# Substitutions in a minibinder against a Flavobacterium DUF7674 protein

The target is a DUF7674 domain-containing protein from Flavobacterium, and the sequence used may represent one domain of it. Its binding site is a mostly helical surface that mixes hydrophobic side chains with polar and charged ones.

Target sequence: METKIKKTITEWLPEALQNSDTNGANDYQMLHAVSDYCLSLLDNAANTDKVTEAFKVVNMLYQEEHAYTRHCIENEFICNLIENSAAIRLKQYLNLMPQPLKEAFIKTLIEL

Starting binder, a helical minibinder of 75 residues: MVEELLQILKKEKDIAIANPNDEEAQNDFRSAYIAFLAAAKKAGVSISSEDKKELKEVLDFFTPEEQERFQKVLN

Here is the predicted structure of the unmutated complex.
Amino acid sequence: METKIKKTITEWLPEALQNSDTNGANDYQMLHAVSDYCLSLLDNAANTDKVTEAFKVVNMLYQEEHAYTRHCIENEFICNLIENSAAIRLKQYLNLMPQPLKEAFIKTLIEL
Amino acid sequence: MVEELLQILKKEKDIAIANPNDEEAQNDFRSAYIAFLAAAKKAGVSISSEDKKELKEVLDFFTPEEQERFQKVLN
């Protein structure tokens, strides 16, 4: 059975999955692929819209009532971005993130 | 990098104060503030007492929840 995380990422962010075997991927692996996609786009300003769209899709999932989904996003997506981004890139992400995803990102940044 | 972010933050603070209706300027300042705090923490760099005082003076740019979170870092 396909989860909401997998369905949503597959439908709205197929480009994030182009080089991944998503057959049998769990939700953590799917969110990790989206975070890697965002990281791969960092150095090219032409990709700002793609990163913004990825954040909107992840934010849509984050706004669901399921604590499991929020924990997956916090522990995999947000943490991967923080751990693998230079400090100046964090400013760019903060500018592009919608609420409430942005608030979760800030909490992780300050408390990590 | 932390010093570079501090200089960006100081510049964007002045722009945001001078342009209170420019939402892009407001958001640029807020993002620079948070990025600076995160960078200082990650690098293990102490923020000077003078800089901490200045950072506390502009907490009203943020929500009450954010103010509380940042105050803990600045104390």

The site lies between target residues I82 and L112, so every lower residue number here belongs to the binder. All structures and binding outcomes come from computation, and none was measured.

## A32E and E66D

In the starting design, A32 on helix 2 rested against target K91, and E66 on helix 4 grazed target I106. With A32E and E66D, predicted affinity was essentially unchanged, and neither was kept.

E32 formed a salt bridge with K91, but D66 lay near the like charge of target E103. L5 lost its packing on target A87 and I88, and D28 its hydrogen bond to target N95. Gains and losses may have cancelled.

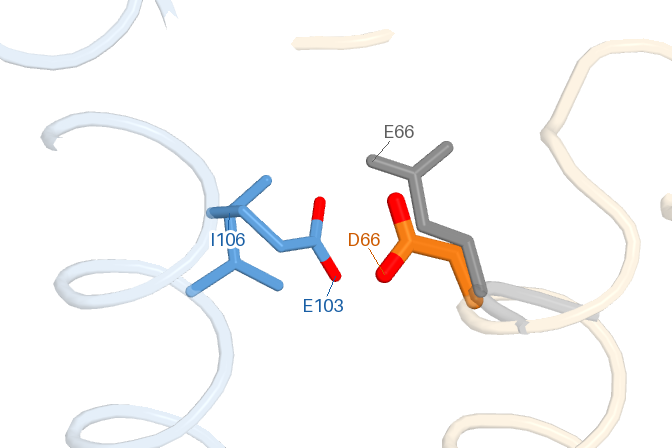
E66D is shown with target E103 and I106, with the old side chain gray, the new one orange and target residues blue. The close-ups each come from a single predicted structure, whose polar contacts are dashed; the text follows the consensus of the predictions, so the two can differ.

## A32G and E65N

A32G removed the methyl group that met target K91, while E65N neutralized a helix 4 glutamate near target E103. Computed binding went down, so the starting design remained the best.

N65 had no lasting target contact, and G32 only brushed K91. The L5 contact with I88 and the D28 bond to N95 also disappeared. Glycine offers little packing surface and tends to destabilize helices, which may have outweighed any relief of repulsion.

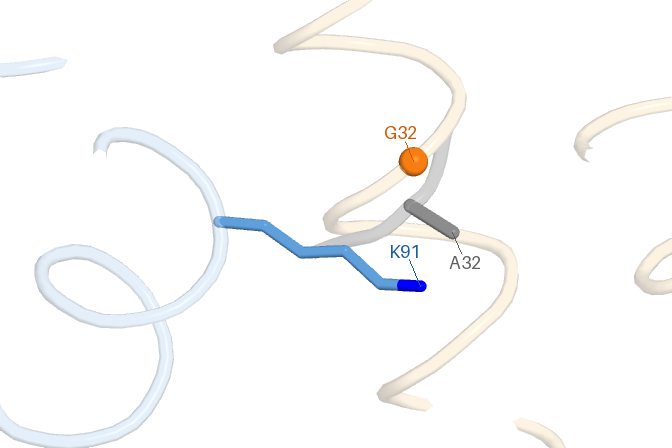
A32G is shown beside target K91.

## E12D and E65K

E12D shortened a helix 1 side chain that formed a salt bridge with target K91, and E65K reversed the charge near target E103. The predicted effect was positive, and this variant became the best design so far.

D12 kept the salt bridge and K65 only grazed E103, while F70 lost its packing on target I110. Removing repulsion is a plausible explanation, although the two substitutions were not tested separately.

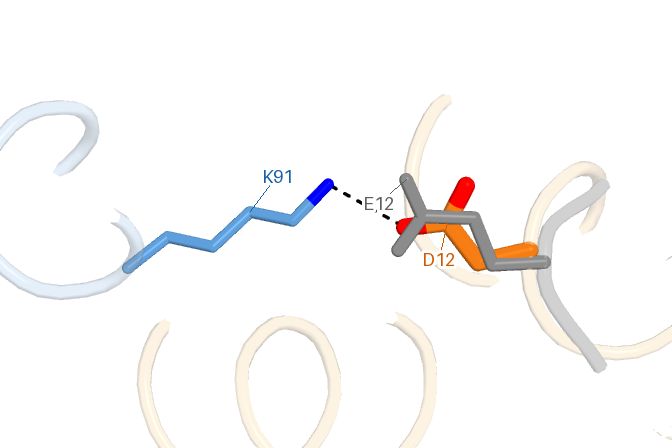
E12D is shown beside target K91.

## I34V and K42Q

On helix 2, I34 packed against target L94 and I106, while K42 lightly touched target I82 and S85. The variant carrying I34V and K42Q was expected to be a weaker binder and was set aside.

V34 retained both hydrophobic partners, and Q42 just reached target L90. S31 gained packing on L94, and R69 lost packing on target E111. These small shifts did not clearly explain the result.

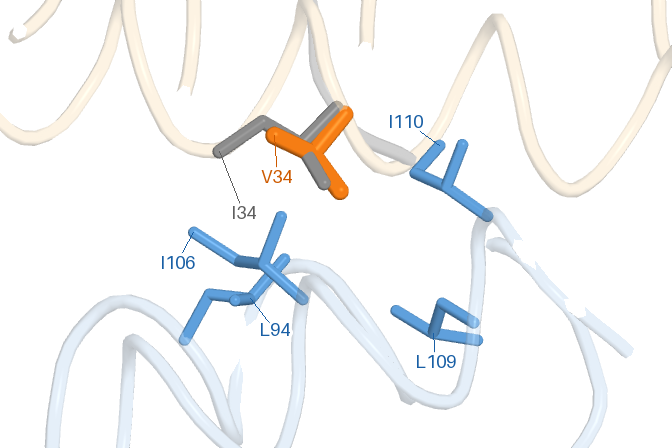
I34V is shown among target L94, I106, L109 and I110.

## I34V and R69S

I34V, facing target L94 and I106, was next paired with R69S on helix 4. R69 had formed salt bridges with target E103 and E111 and packed on K107, I110 and E111. Computed binding stayed about level, and the best design so far was retained.

V34 again kept its partners, and S69 hydrogen-bonded to E111. New hydrogen bonds from T63 to E103 and from E66 to target Q99 may have offset the lost salt bridges. Valine's apparent tolerance here cast suspicion on K42Q in the preceding variant.

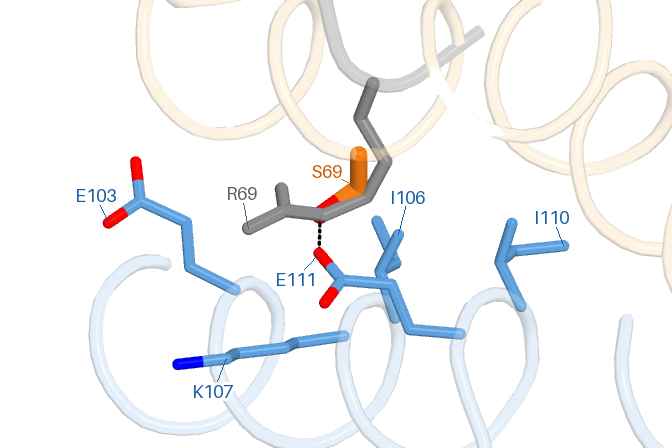
R69S is shown with target E103, I106, K107, I110 and E111.

## A35W and L37V

A35W put a bulky ring where a helix 2 alanine met target K91, and L37V shortened a neighbor that packed on target I110. The calculation strongly disfavored this variant, and it was dropped.

No reliable bound arrangement emerged, so new contacts could not be assigned. Tryptophan may have been too large for the space beside K91, though a contribution from valine could not be excluded.

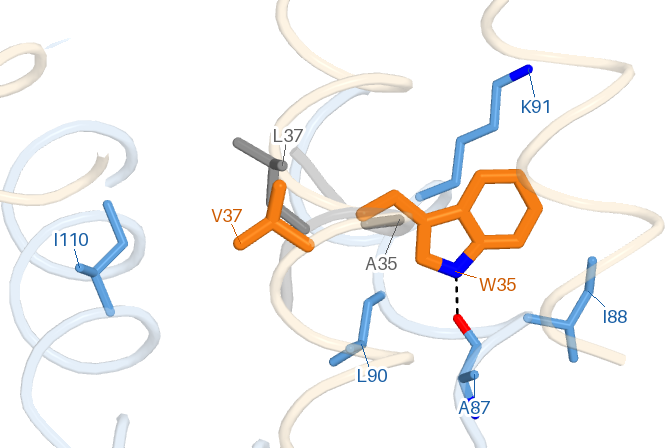
A35W and L37V are shown with target A87, I88, L90, K91 and I110.

## I34H and E66D

I34H placed a polar ring at the position packing on target L94 and I106. E66D shortened an acidic side chain that now lay near target E103. Predicted affinity decreased sharply, and both were discarded.

The binder could not be placed with confidence. Because E66D had appeared earlier without a net penalty, histidine was the likelier cause, probably suiting this hydrophobic patch less well than isoleucine or valine.

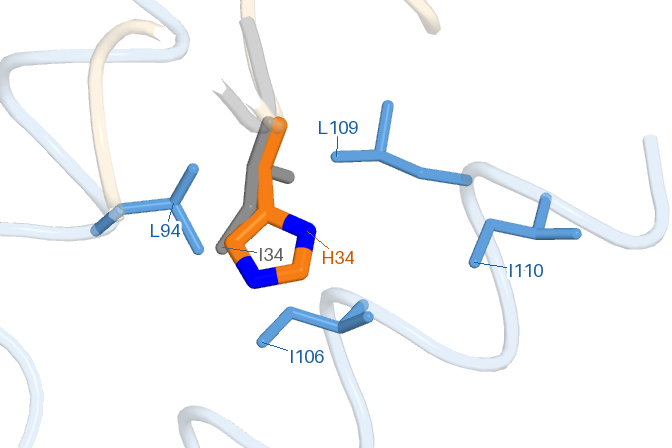
I34H is shown among target L94, I106, L109 and I110.

## L5A and L37E

L5 on helix 1 packed against target A87 and I88, and L37 against target I110. Replacing these leucines through L5A and L37E had a large negative predicted effect, and neither substitution was kept.

A5 scarcely reached A87, while E37 still lay on I110, bringing a charge to a nonpolar surface. D28 gained a salt bridge with target K91, but R69 lost its bridge with target E103. Reduced hydrophobic packing at either substituted position could have been responsible.

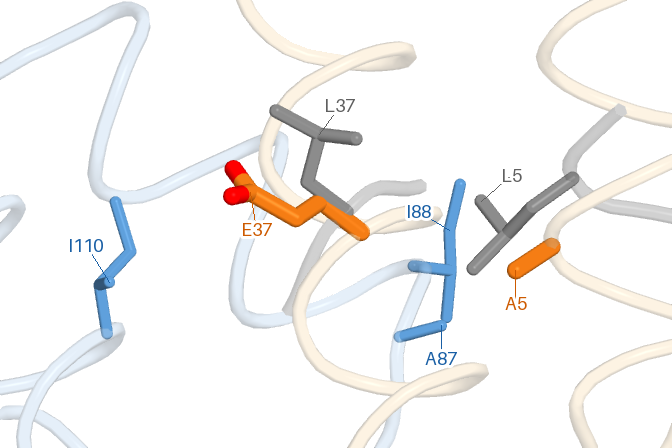
L5A and L37E are shown with target A87, I88 and I110.

## L5M and D28Q

L5M put a longer, flexible side chain at the position facing target A87 and I88. D28Q neutralized a helix 2 residue that hydrogen-bonded to target N95. Computed binding went up substantially, making this the best design so far, with E12D and E65K carried along.

M5 kept both packing partners, and Q28 hydrogen-bonded to target K91 instead of N95. I34 gained packing on target K102 and F105, and K41 bonded to the backbone of target L109, while L37, K41 and R69 lost packing on target I110. The binder may have settled into a better fit, but neither substitution could be credited alone.

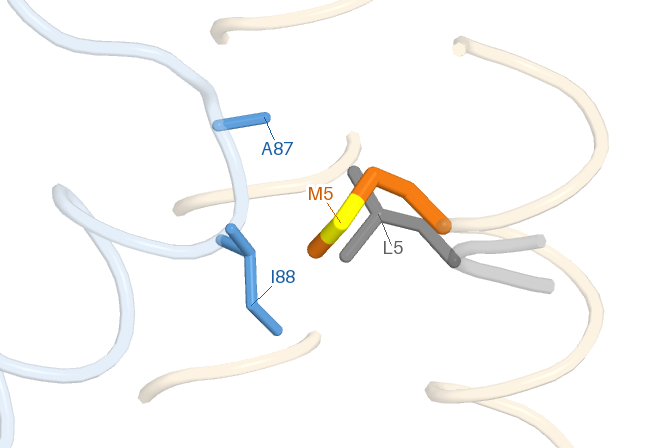
L5M is shown against target A87 and I88.

## Q28N and R69S

Q28N shortened the amide bonded to target K91, and R69S removed an arginine that now packed on target I106 and K107. The calculation showed no clear preference, so the best design so far stood.

N28 hydrogen-bonded to target N95, and S69 made only glancing contact with I106 and I110. Position 28 apparently accepted either amide, and arginine at 69 again seemed dispensable.

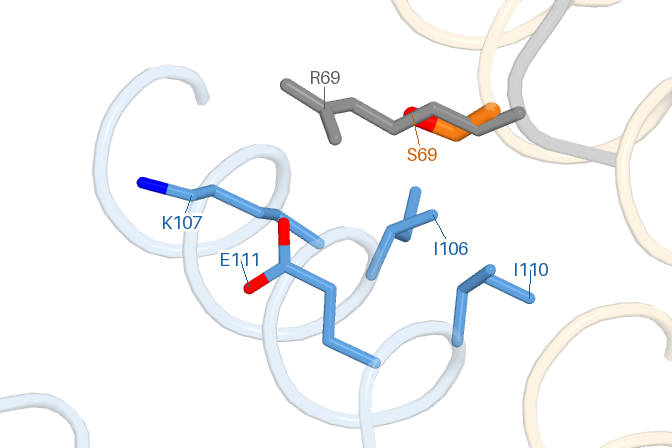
R69S is shown with target I106, K107, I110 and E111.

## L37I and A38R

On helix 2, L37 now only skimmed target L109, whereas A38 packed against it. The variant combining L37I and A38R was expected to be a much weaker binder and was not adopted.

Its position on the target was too uncertain for contacts to be read. A long, charged arginine would plausibly fit poorly where alanine had met a hydrophobic surface.

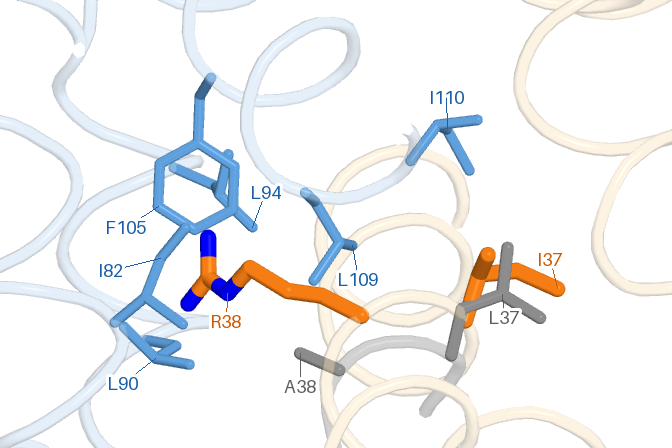
A38R and L37I are laid onto the earlier design's pose, with target I82, L90, L94, F105, L109 and I110.

## L37I and K53A

L37I, at the edge of target L109, was then combined with K53A on helix 3, where lysine had no steady target contact. Predicted affinity hardly moved, and neither was carried forward.

I37 packed on L109, and A53 made no lasting contact. K41 gained packing on L109 but lost its bonds to the backbone of target L109 and I110. The tolerance of isoleucine pointed to A38R as the main liability in the preceding variant.

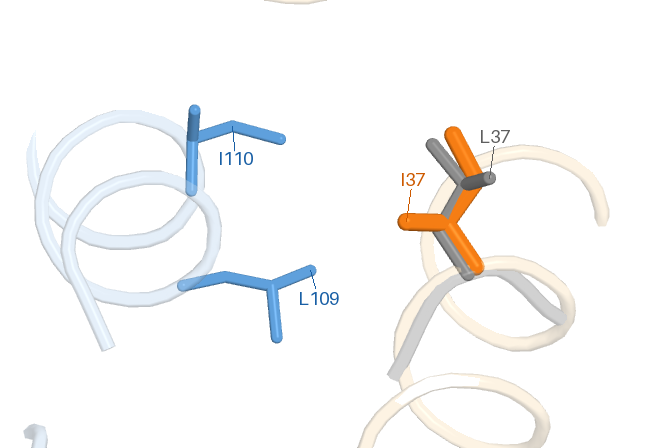
L37I is shown beside target L109 and I110.

## I8D and S31D

I8 on helix 1 packed against target K91. S31 on helix 2 packed on K91 and L94 and hydrogen-bonded to the backbone of target N95. With I8D and S31D, predicted affinity decreased, and the variant was set aside.

D31 added a hydrogen bond to N95 and a salt bridge with target K102. However, neither aspartate packed on K91, and M5 lost contact with target I88. The new polar interactions apparently did not repay the lost packing.

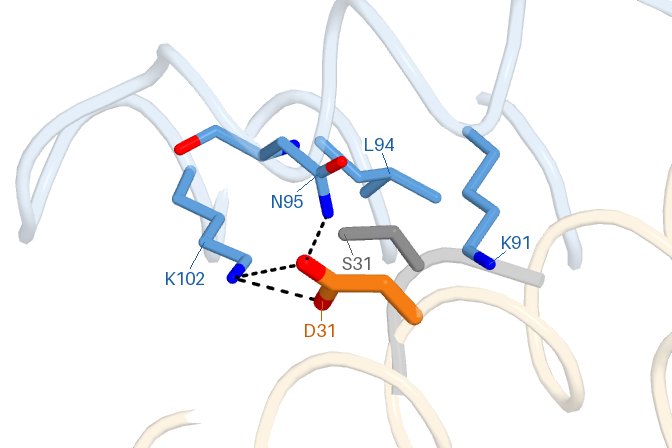
S31D is shown with target K91, L94, N95 and K102.

## A35Y and E66N

A35Y enlarged the alanine against target K91. E66N replaced a glutamate that hydrogen-bonded to target Q99 and packed on I106, despite lying near E103. Computed binding went down steeply, and both were rejected.

Y35 packed on target A87, I88 and K91, but M5 lost I88, and I8 and A32 lost K91. N66 hydrogen-bonded to E103 in place of its former contacts. The ring may have pushed neighboring binder residues off the target.

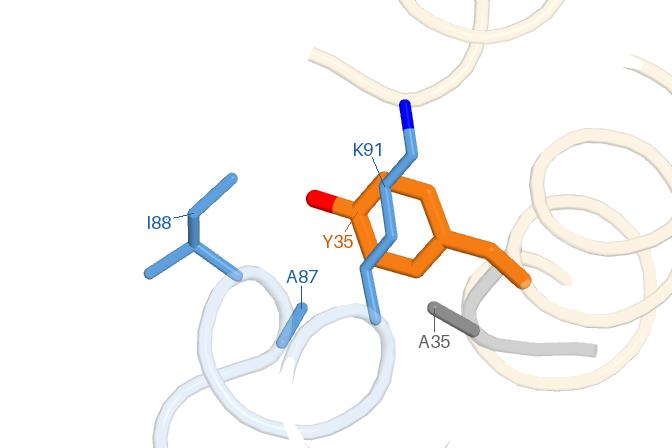
A35Y is shown with target A87, I88 and K91.

## E24D and N27D

On helix 2, E24 hydrogen-bonded to target N95, and N27 to both N95 and K102. The predicted effect of E24D with N27D was roughly neutral, leaving the best design so far in place.

D24 had no persistent contact, and D27 only grazed N95. The lost hydrogen bonds probably contributed little, as is common where water can substitute for a partner.

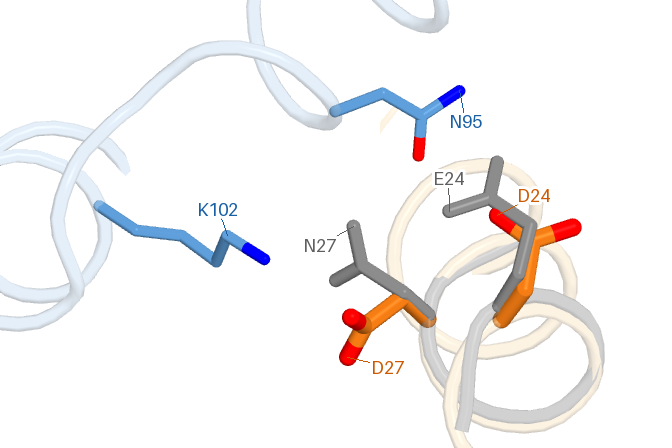
N27D and E24D are shown with target N95 and K102.

## A35Y and K42L

A35Y, facing target K91, was paired with K42L. In the best design so far, K42 hydrogen-bonded to the backbone of target I82 and S85 and packed on I82 and E83. This variant was heavily disfavored by the calculation and was dropped.

No dependable complex was obtained. Crowding at position 35 would fit the earlier aromatic variants, but leucine's inability to make lysine's side-chain hydrogen bonds may also have mattered.

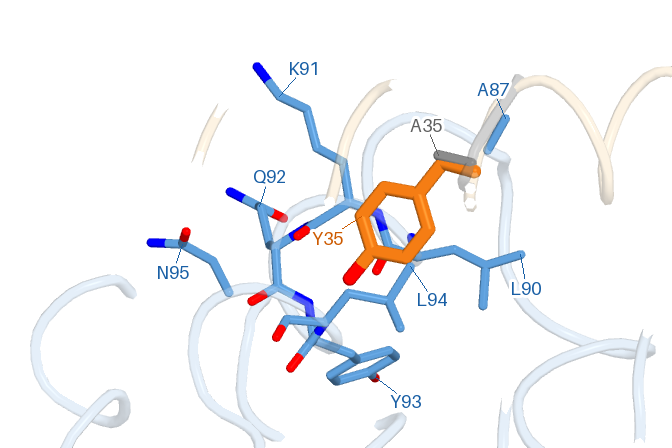
A35Y is laid onto the earlier design's pose, with target A87, L90, K91, L94 and N95 among the residues drawn.

## E66S and K72R

On helix 4, E66S shortened the residue touching target Q99 and I106, and K72R altered a lysine that packed on target I110. Predicted affinity decreased greatly, and neither was kept.

The calculation found no convincing placement for the binder. Serine may have been too short to preserve the glutamate's contacts, or arginine awkward beside I110, but the cause remained unresolved.

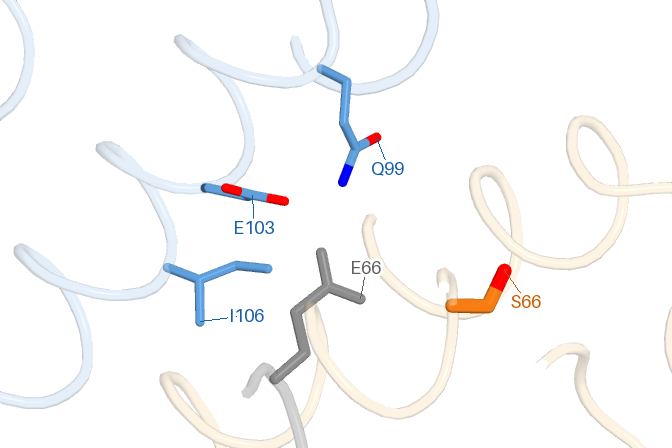
E66S is laid onto the earlier design's pose, with target Q99, E103 and I106.

## The final design

The best design overall carried L5M, E12D, D28Q and E65K. It was expected to be a much stronger binder than the starting design, and its interface was predicted with confidence.

Final sequence: MVEEMLQILKKDKDIAIANPNDEEAQNQFRSAYIAFLAAAKKAGVSISSEDKKELKEVLDFFTPKEQERFQKVLN

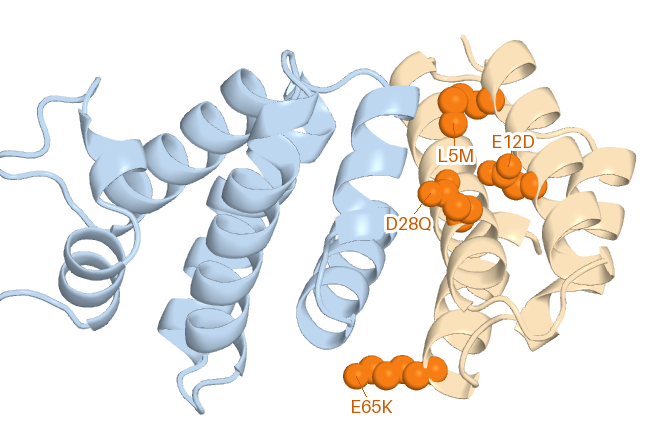
The whole final complex is shown with the target pale blue, the binder pale orange and the side chains that differ from the start as orange spheres.

## What this target wants from a binder

The predictions favor hydrophobic packing along binder helices 1 and 2. This means methionine at 5 against target A87 and I88, isoleucine at 8 against K91, and isoleucine, or possibly valine, at 34 against L94 and I106. Alanine suits positions 35 and 38, which face target K91 and L109, and leucine or isoleucine suits 37.

Around this packing, the favored design supplies target K91 with an acidic partner at 12 and an amide at 28. It has lysine rather than glutamate at 65, near target E103, and lysines at 41 and 42 that bond to the target backbone. E66 and K72 are worth retaining provisionally, whereas positions 24, 27 and 69 appear more forgiving.

The calculations argue against aromatic rings at 35, arginine at 38, histidine at 34 and glycine at 32, and against trading hydrophobic packing for charges at 8 or 37. Since substitutions were always made in pairs, these preferences remain inferences. Overall, preserving the close fit was favored over simply adding salt bridges.